# Shaping a nanobody interface against PurS

The target was the bacterial phosphoribosylformylglycinamidine synthase subunit PurS: MARVVVDVMLKPEILDPQGQAVANALPRLGVNDVASVRIGRRVEIDFAGEVDLERAREIADKLLANPVIEDYEIRVVEAV

The starting binder was a nanobody (VHH): QLQLVESGGGLVQAGGSLRLSCTASGRYALMGWFRQGPGKEREFVARINFFEDTTYYADSVKGRFTISRDNAKNTLYLQMNSLKSEDTAVYYCAATRTYYSGGRNKFDSWGKGTRVTVSS

Here is the predicted structure of the unmutated complex.
């Protein structure tokens, strides 16, 4: 079994309304020293056999991320 | 434990060849070779990107060095031909498990190095 983990984030120049909403709520918890909050998605993909790295990139590039407004990273994790 | 172990270094005459090996204990997104000559900063030599199935070489070694991998042995190779005295360095295997879509790949795992000395 092989696993890849894909993290998808908005590009730095794109406004993140969810992150902004969290940042705006933090003072109510007494947290006043946070400059910004950015929120993304974590996708875990488990391959039944060996990982196909080119296929994993294709999945992330074509299905998981909108390349106009998002970037992604893929991490290879040792299978159990 | 994930480890990178280099081997194959040694003394060789100019014009000669060596093949370096790096055995990895796990899978990586990118693997490559760096080198550090006496009194110099570590410099890039070659890399292989398994997500894009591409290789890339420093200009100073193009045509003389070849990077390759044996998936069955989980081993990275650097075939070094037509060696010159300026190729004398400690050669380090490097790797990362992370592929970035923006192309900002950064090696975060390193071997201890294997010394290559090219005599004239």
């Amino acid at each position: 079994m092989a696993r890849v983990v894909v993290d998808v984030m908005l590009k730095p120049e794109i406004l993140d309304p969810q992150g902004q909403a969290v940042a705006n709520a933090l003072p109510r918890l007494g947290v006043n020293d946070v400059a910004s909050v950015r929120i993304g998605r974590r996708v875990e993909i488990d391959f039944a056999g060996e990982v196909d790295l080119e296929r994993a990139r294709e999945i992330a590039d074509k299905l998981l991320a909108n390349p106009v407004i998002e970037d992604y990273e893929i991490r290879v994790v040792e299978a159990v | 434990q994930l480890q990178l172990v280099e081997s194959g270094g040694g003394l060789v005459q100019a014009g000669g060849s060596l093949r370096l090996s790096c055995t990895a204990s796990g899978r990586y997104a990118l693997m490559g070779w760096f080198r550090q000559g006496p009194g110099k900063e570590r410099e890039f030599v070659a890399r292989i990107n398994f997500f894009e199935d591409t290789t890339y070489y420093a200009d100073s070694v193009k045509g003389r060095f070849t990077i390759s991998r044996d998936n069955a042995k989980n081993t990275l190779y650097l075939q070094m031909n037509s060696l010159k005295s300026e190729d004398t360095a400690v050669y380090y295997c490097a790797a990362t498990r992370t592929y970035y879509s923006g192309g900002r790949n950064k090696f975060d795992s390193w071997g201890k190095g294997t010394r290559v000395t090219v005599s004239s």

The site on PurS comprised a strand from D71 to V76, a helix bearing L53, E54 and R57, and the loop residues V51 and E78. The nanobody's third complementarity-determining loop (CDR3) ran along the strand, with binder R97, Y99 and S101 making backbone hydrogen bonds to target V76, I74 and Y72, respectively. In CDR2, binder F50 and F51 faced the helix. Numbering is sequential along each chain and follows no antibody scheme.

All structures and binding changes described here were computed, not measured. Each round edited the incumbent, the best design up to that point.

## The strand pairing and the adjacent helix

In round 1, F50L with R97Y produced about the same predicted binding as the starting design, which remained the incumbent. Leucine rested on target L53 as phenylalanine had. Tyrosine kept the backbone bond to target V76 but gave up the salt bridge to E78 and lay against R75, while binder R27 gained a contact with target V76. Gains and losses may have offset each other.

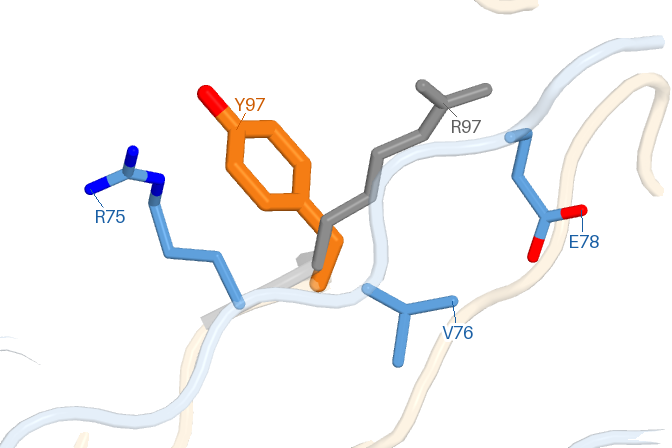
R97Y is shown near target R75, V76 and E78, with the old side chain gray, the new one orange and target residues blue. Each close-up shows one of several predicted models, with close polar atoms joined by dashes; a bond that most other predictions lack is treated as absent in the text.

In round 2, F50W with S101F appeared unfavorable to predicted binding. Binder F50 had touched target L53, and S101 had hydrogen-bonded to the backbone of target Y72. The variant could not be placed reliably, so crowding by the larger rings was only a possible explanation.

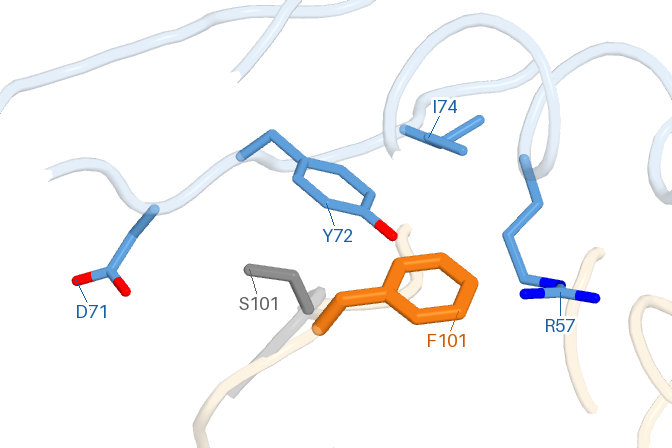
S101F is shown with target R57, D71, Y72 and I74.

The modelled interaction of the round 3 variant, F51T with Y99T, lost strength against the incumbent. Binder F51 had covered target L53, R57, I74 and V76, and binder Y99 had lain against target R57, Y72 and I74. Two small, polar threonines would probably bury less of this surface, although no dependable structure was available to show it.

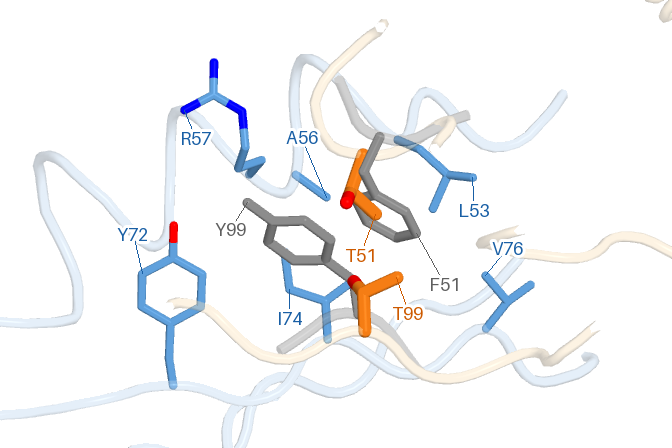
F51T and Y99T are shown among target L53, R57, Y72, I74 and V76.

Round 4 built R97Q and S101G into the incumbent, giving a weaker predicted binder with no well-defined pose. Glutamine lacks the charge that had paired binder R97 with target E78. Glycine removes the serine side chain beside target Y72 and makes the backbone more flexible. Either edit could have been responsible.

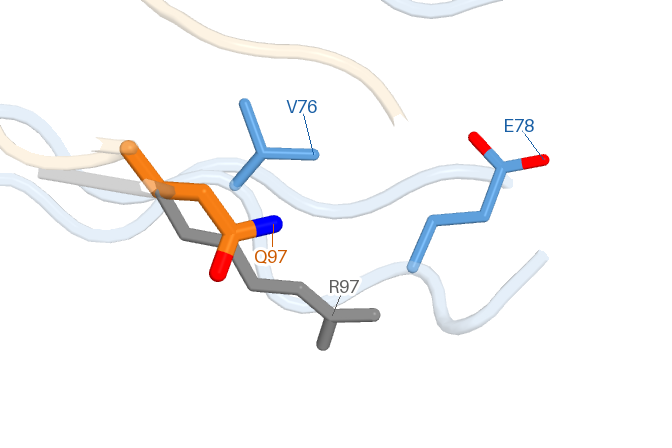
R97Q is shown beside target V76 and E78.

With F50H and Y99D installed in round 5, the binder was predicted to be inferior, and its placement was uncertain. Histidine offered target L53 a more polar partner, while aspartate replaced the ring that had met target R57, Y72 and I74. A loss of nonpolar packing was a plausible cause.

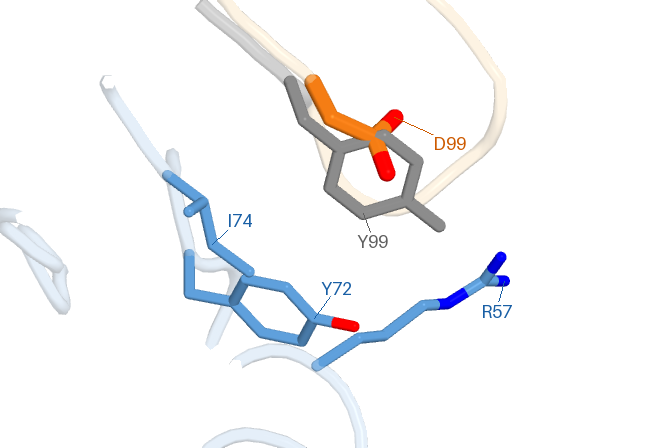
Y99D is shown with target R57, Y72 and I74.

In round 6, F50Y with F51V produced tighter predicted binding than the incumbent, and both edits were carried forward. Binder Y50 only grazed target L53 and E54. Binder V51 retained target L53 and R57, but lacked phenylalanine's reach to I74 and V76 and its backbone hydrogen bond to R57. Target R57 also exchanged its contact with binder Y99 for one with binder E52. The compact valine may have let CDR2 settle better against the helix, but neither edit was tested alone.

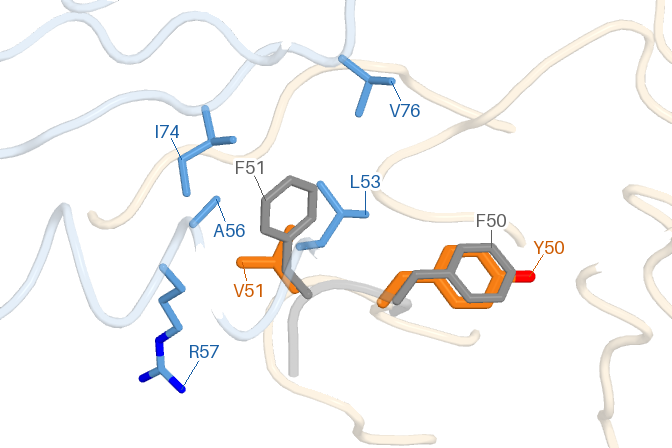
F51V and F50Y are shown near target L53, R57, I74 and V76.

## Side chains along the strand

In round 7, E52D with R97K seemed to work against binding in the model, and the pair was dropped. The shorter aspartate lost the contact that binder E52 had made with target R57. Lysine preserved the backbone pairing with target V76 and the salt bridge to E78, but not arginine's additional hydrogen bond to the V76 backbone. Since both charges were conserved, reach or hydrogen-bond geometry probably mattered.

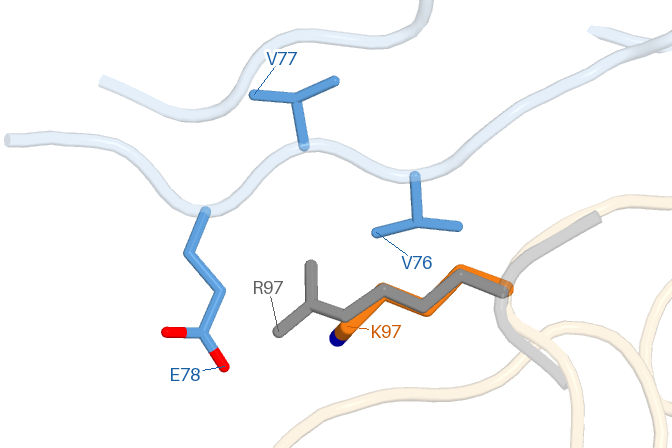
R97K is shown alongside target V76, V77 and E78.

The computed interaction of the round 8 variant, Y28H with Y99W, was weaker than the incumbent's. Binder Y28, in CDR1, had only brushed target L53 and V76, whereas binder Y99 had nestled against target Y72 and I74. Tryptophan might have fitted that space poorly, but no trustworthy pose emerged, and the histidine could also have contributed.

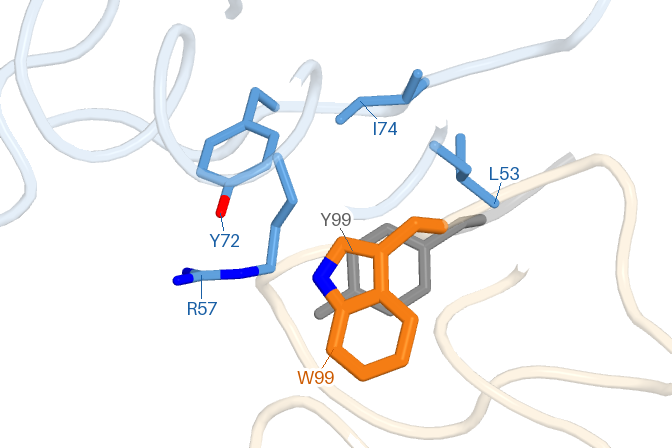
Y99W is shown with target L53, R57, Y72 and I74.

Round 9 built Y100R and G102N into CDR3. This variant was the stronger predicted binder and became the incumbent. Binder Y100 had leaned on target D71 and hydrogen-bonded to it, while arginine instead lay against target E73 and formed a salt bridge. Binder position 102 hardly met target D71 before or after. The new charge pair was the likelier explanation, though the edits were not separated.

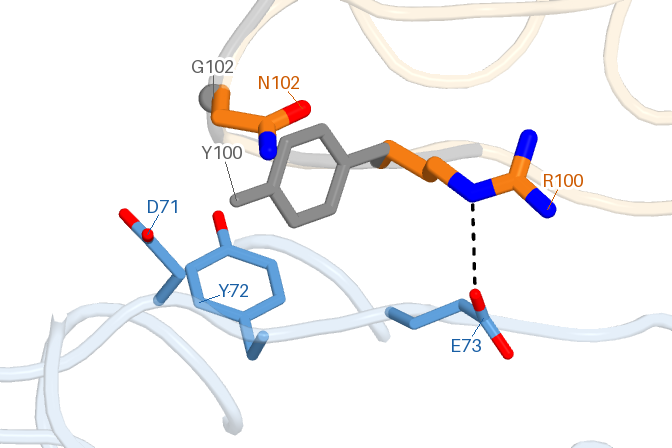
Y100R and G102N are shown beside target D71, Y72 and E73.

With T98W installed in round 10, the binder was predicted to be far inferior. Tryptophan contacted target E73 and R75 just as threonine had, but binder E52 lost its contact with target R57. Extra bulk over the strand may therefore have shifted the nanobody enough to disturb CDR2 at the helix.

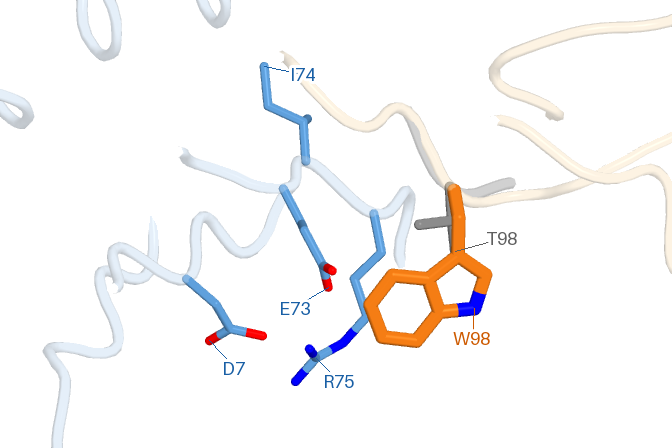
T98W is shown with target D7, E73, I74 and R75.

## The flanking loops and the central patch

In round 11, R27M in CDR1 produced tighter predicted binding than the incumbent and was retained. Arginine had formed a salt bridge with target E50, whereas methionine settled against target V51 and V76. Binder T98 also lost its contact with target R75. Covering the two valines apparently outweighed these losses, perhaps because a surface salt bridge must compete with water.

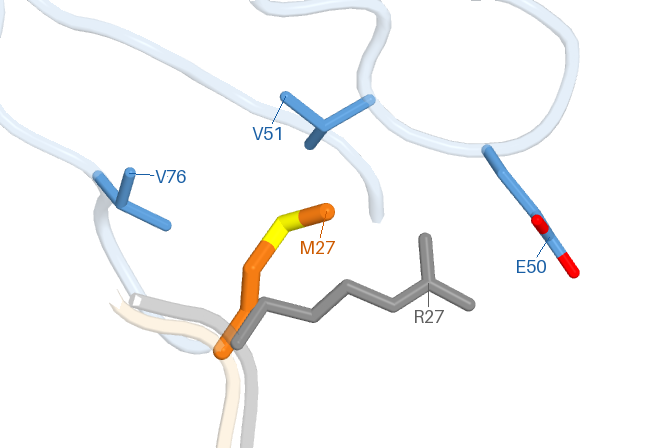
R27M is shown near target E50, V51 and V76.

In round 12, R97Y on its own appeared unfavorable to predicted binding. Tyrosine kept the backbone bond to target V76 and still touched E78, but a hydrogen bond replaced the salt bridge, suggesting that the charge was useful. The same edit had carried no net cost in round 1, where it accompanied F50L in a different background and binder R27 gained a possibly compensating contact.

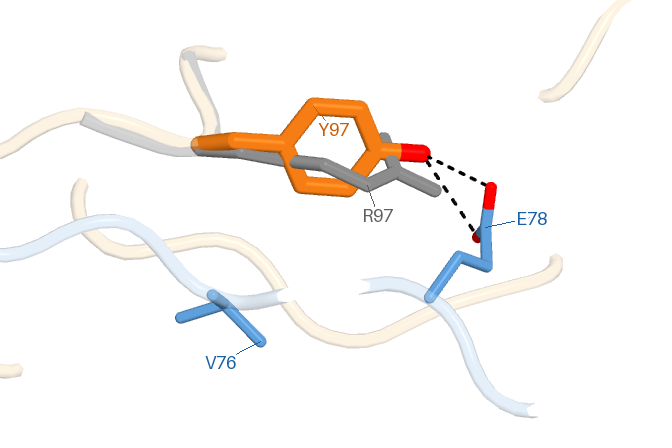
R97Y is shown beside target V76 and E78.

The modelled interaction of the round 13 variant, Y50L with Y99E, lost a great deal of strength, and no reliable arrangement was found. Binder Y50 had made only glancing contact with the helix. Suspicion thus fell mainly on glutamate, which substituted a charge for the ring covering target Y72 and I74.

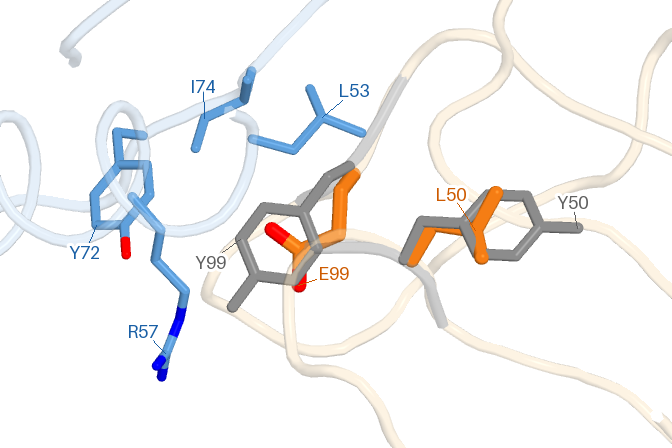
Y99E and Y50L are shown with target L53, R57, Y72 and I74.

Round 14 built G26R and D53N into the incumbent. The variant was predicted to be neither stronger nor weaker and was not kept. Binder G26 had scarcely reached target E78, and arginine made a salt bridge there. Asparagine removed a negative charge near target E54 and rested against that residue. Both changes looked helpful, so the contacts did not explain the outcome.

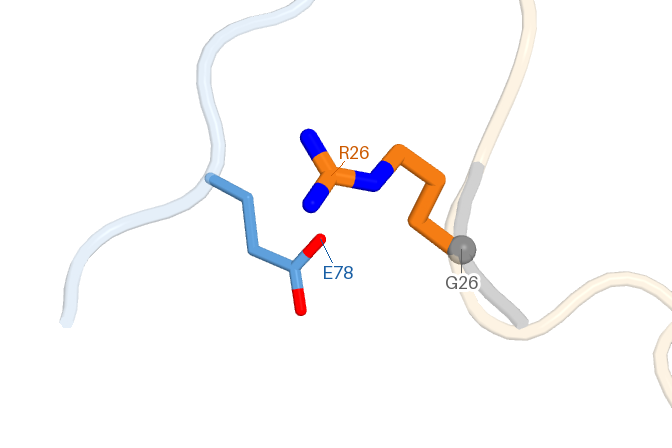
G26R is shown next to target E78.

## The helix face

With V51H installed in round 15, the binder was expected to be far inferior. Valine had fitted against target L53 and R57, but histidine met E54 instead. Binder Y50 moved onto target L53, binder E52 left target R57, and binder D53 no longer lay near target E54. The larger, more polar ring seemed to have displaced CDR2. Size alone was an unlikely cause, since phenylalanine had occupied this position earlier.

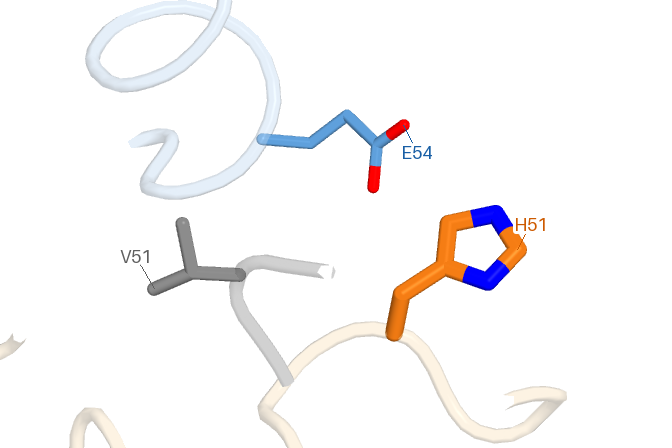
V51H is shown near target E54, with the old binder laid onto the new pose.

In round 16, V51E with D53R produced much looser predicted binding than the incumbent. Glutamate kept valine's contact with target L53 but lost R57 and lay against the like-charged E54. Arginine removed the repulsion between binder D53 and target E54 yet found no steady partner, while binder Y50 again moved onto target L53. As in round 15, losing a nonpolar side chain at binder position 51 was a plausible cause.

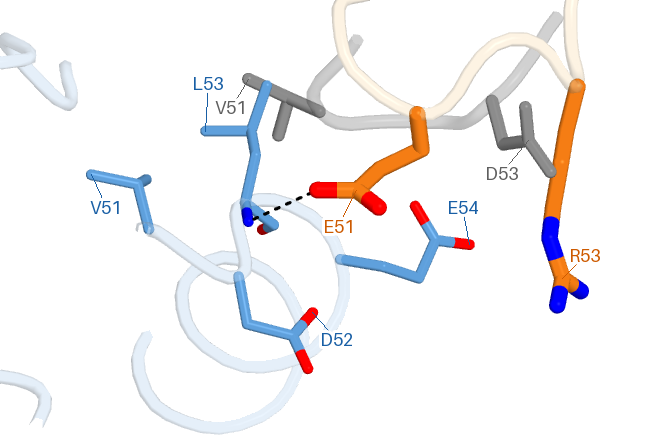
V51E and D53R are shown near target V51, D52, L53 and E54, with the old binder laid onto the new pose.

## The whole interface

The best design was the round 11 variant, carrying R27M, F50Y, F51V, Y100R and G102N: QLQLVESGGGLVQAGGSLRLSCTASGMYALMGWFRQGPGKEREFVARINYVEDTTYYADSVKGRFTISRDNAKNTLYLQMNSLKSEDTAVYYCAATRTYRSNGRNKFDSWGKGTRVTVSS

Its predicted binding was far better than that of the start, and its interface was modelled with moderate confidence.

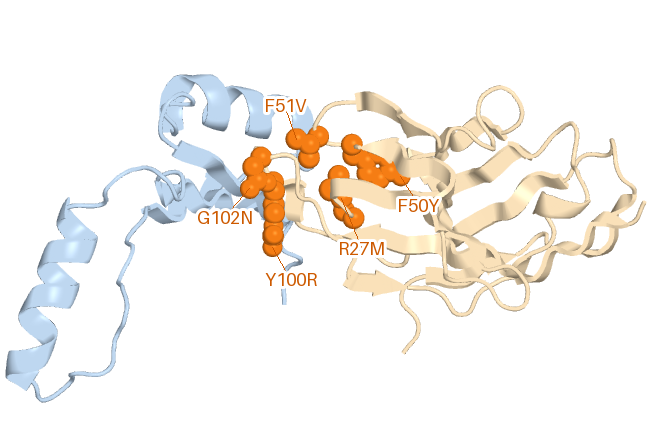
The final complex is shown with the target pale blue, the binder pale orange and the side chains that differ from the start as orange spheres.

The predictions favored a CDR3 paired with the target strand through the backbones of binder positions 97, 99 and 101. The preferred side chains were arginine at 97 for target E78, compact threonine at 98, tyrosine at 99 for target Y72 and I74, arginine at 100 for target E73, and serine at 101. Around this core, they favored binder M27 over target V51 and V76, a compact nonpolar residue at binder position 51 against target L53 and R57, and binder E52 within reach of target R57. The preferences at binder positions 52 and 99 to 101, and for valine over phenylalanine at 51, rested on paired edits and were less certain.

In the binder, the predictions disfavored a bulky ring at 98, polar or charged residues at 51, and every variant that replaced Y99. Added charge pairing did not always help, and at binder position 27 nonpolar packing was preferred to a salt bridge.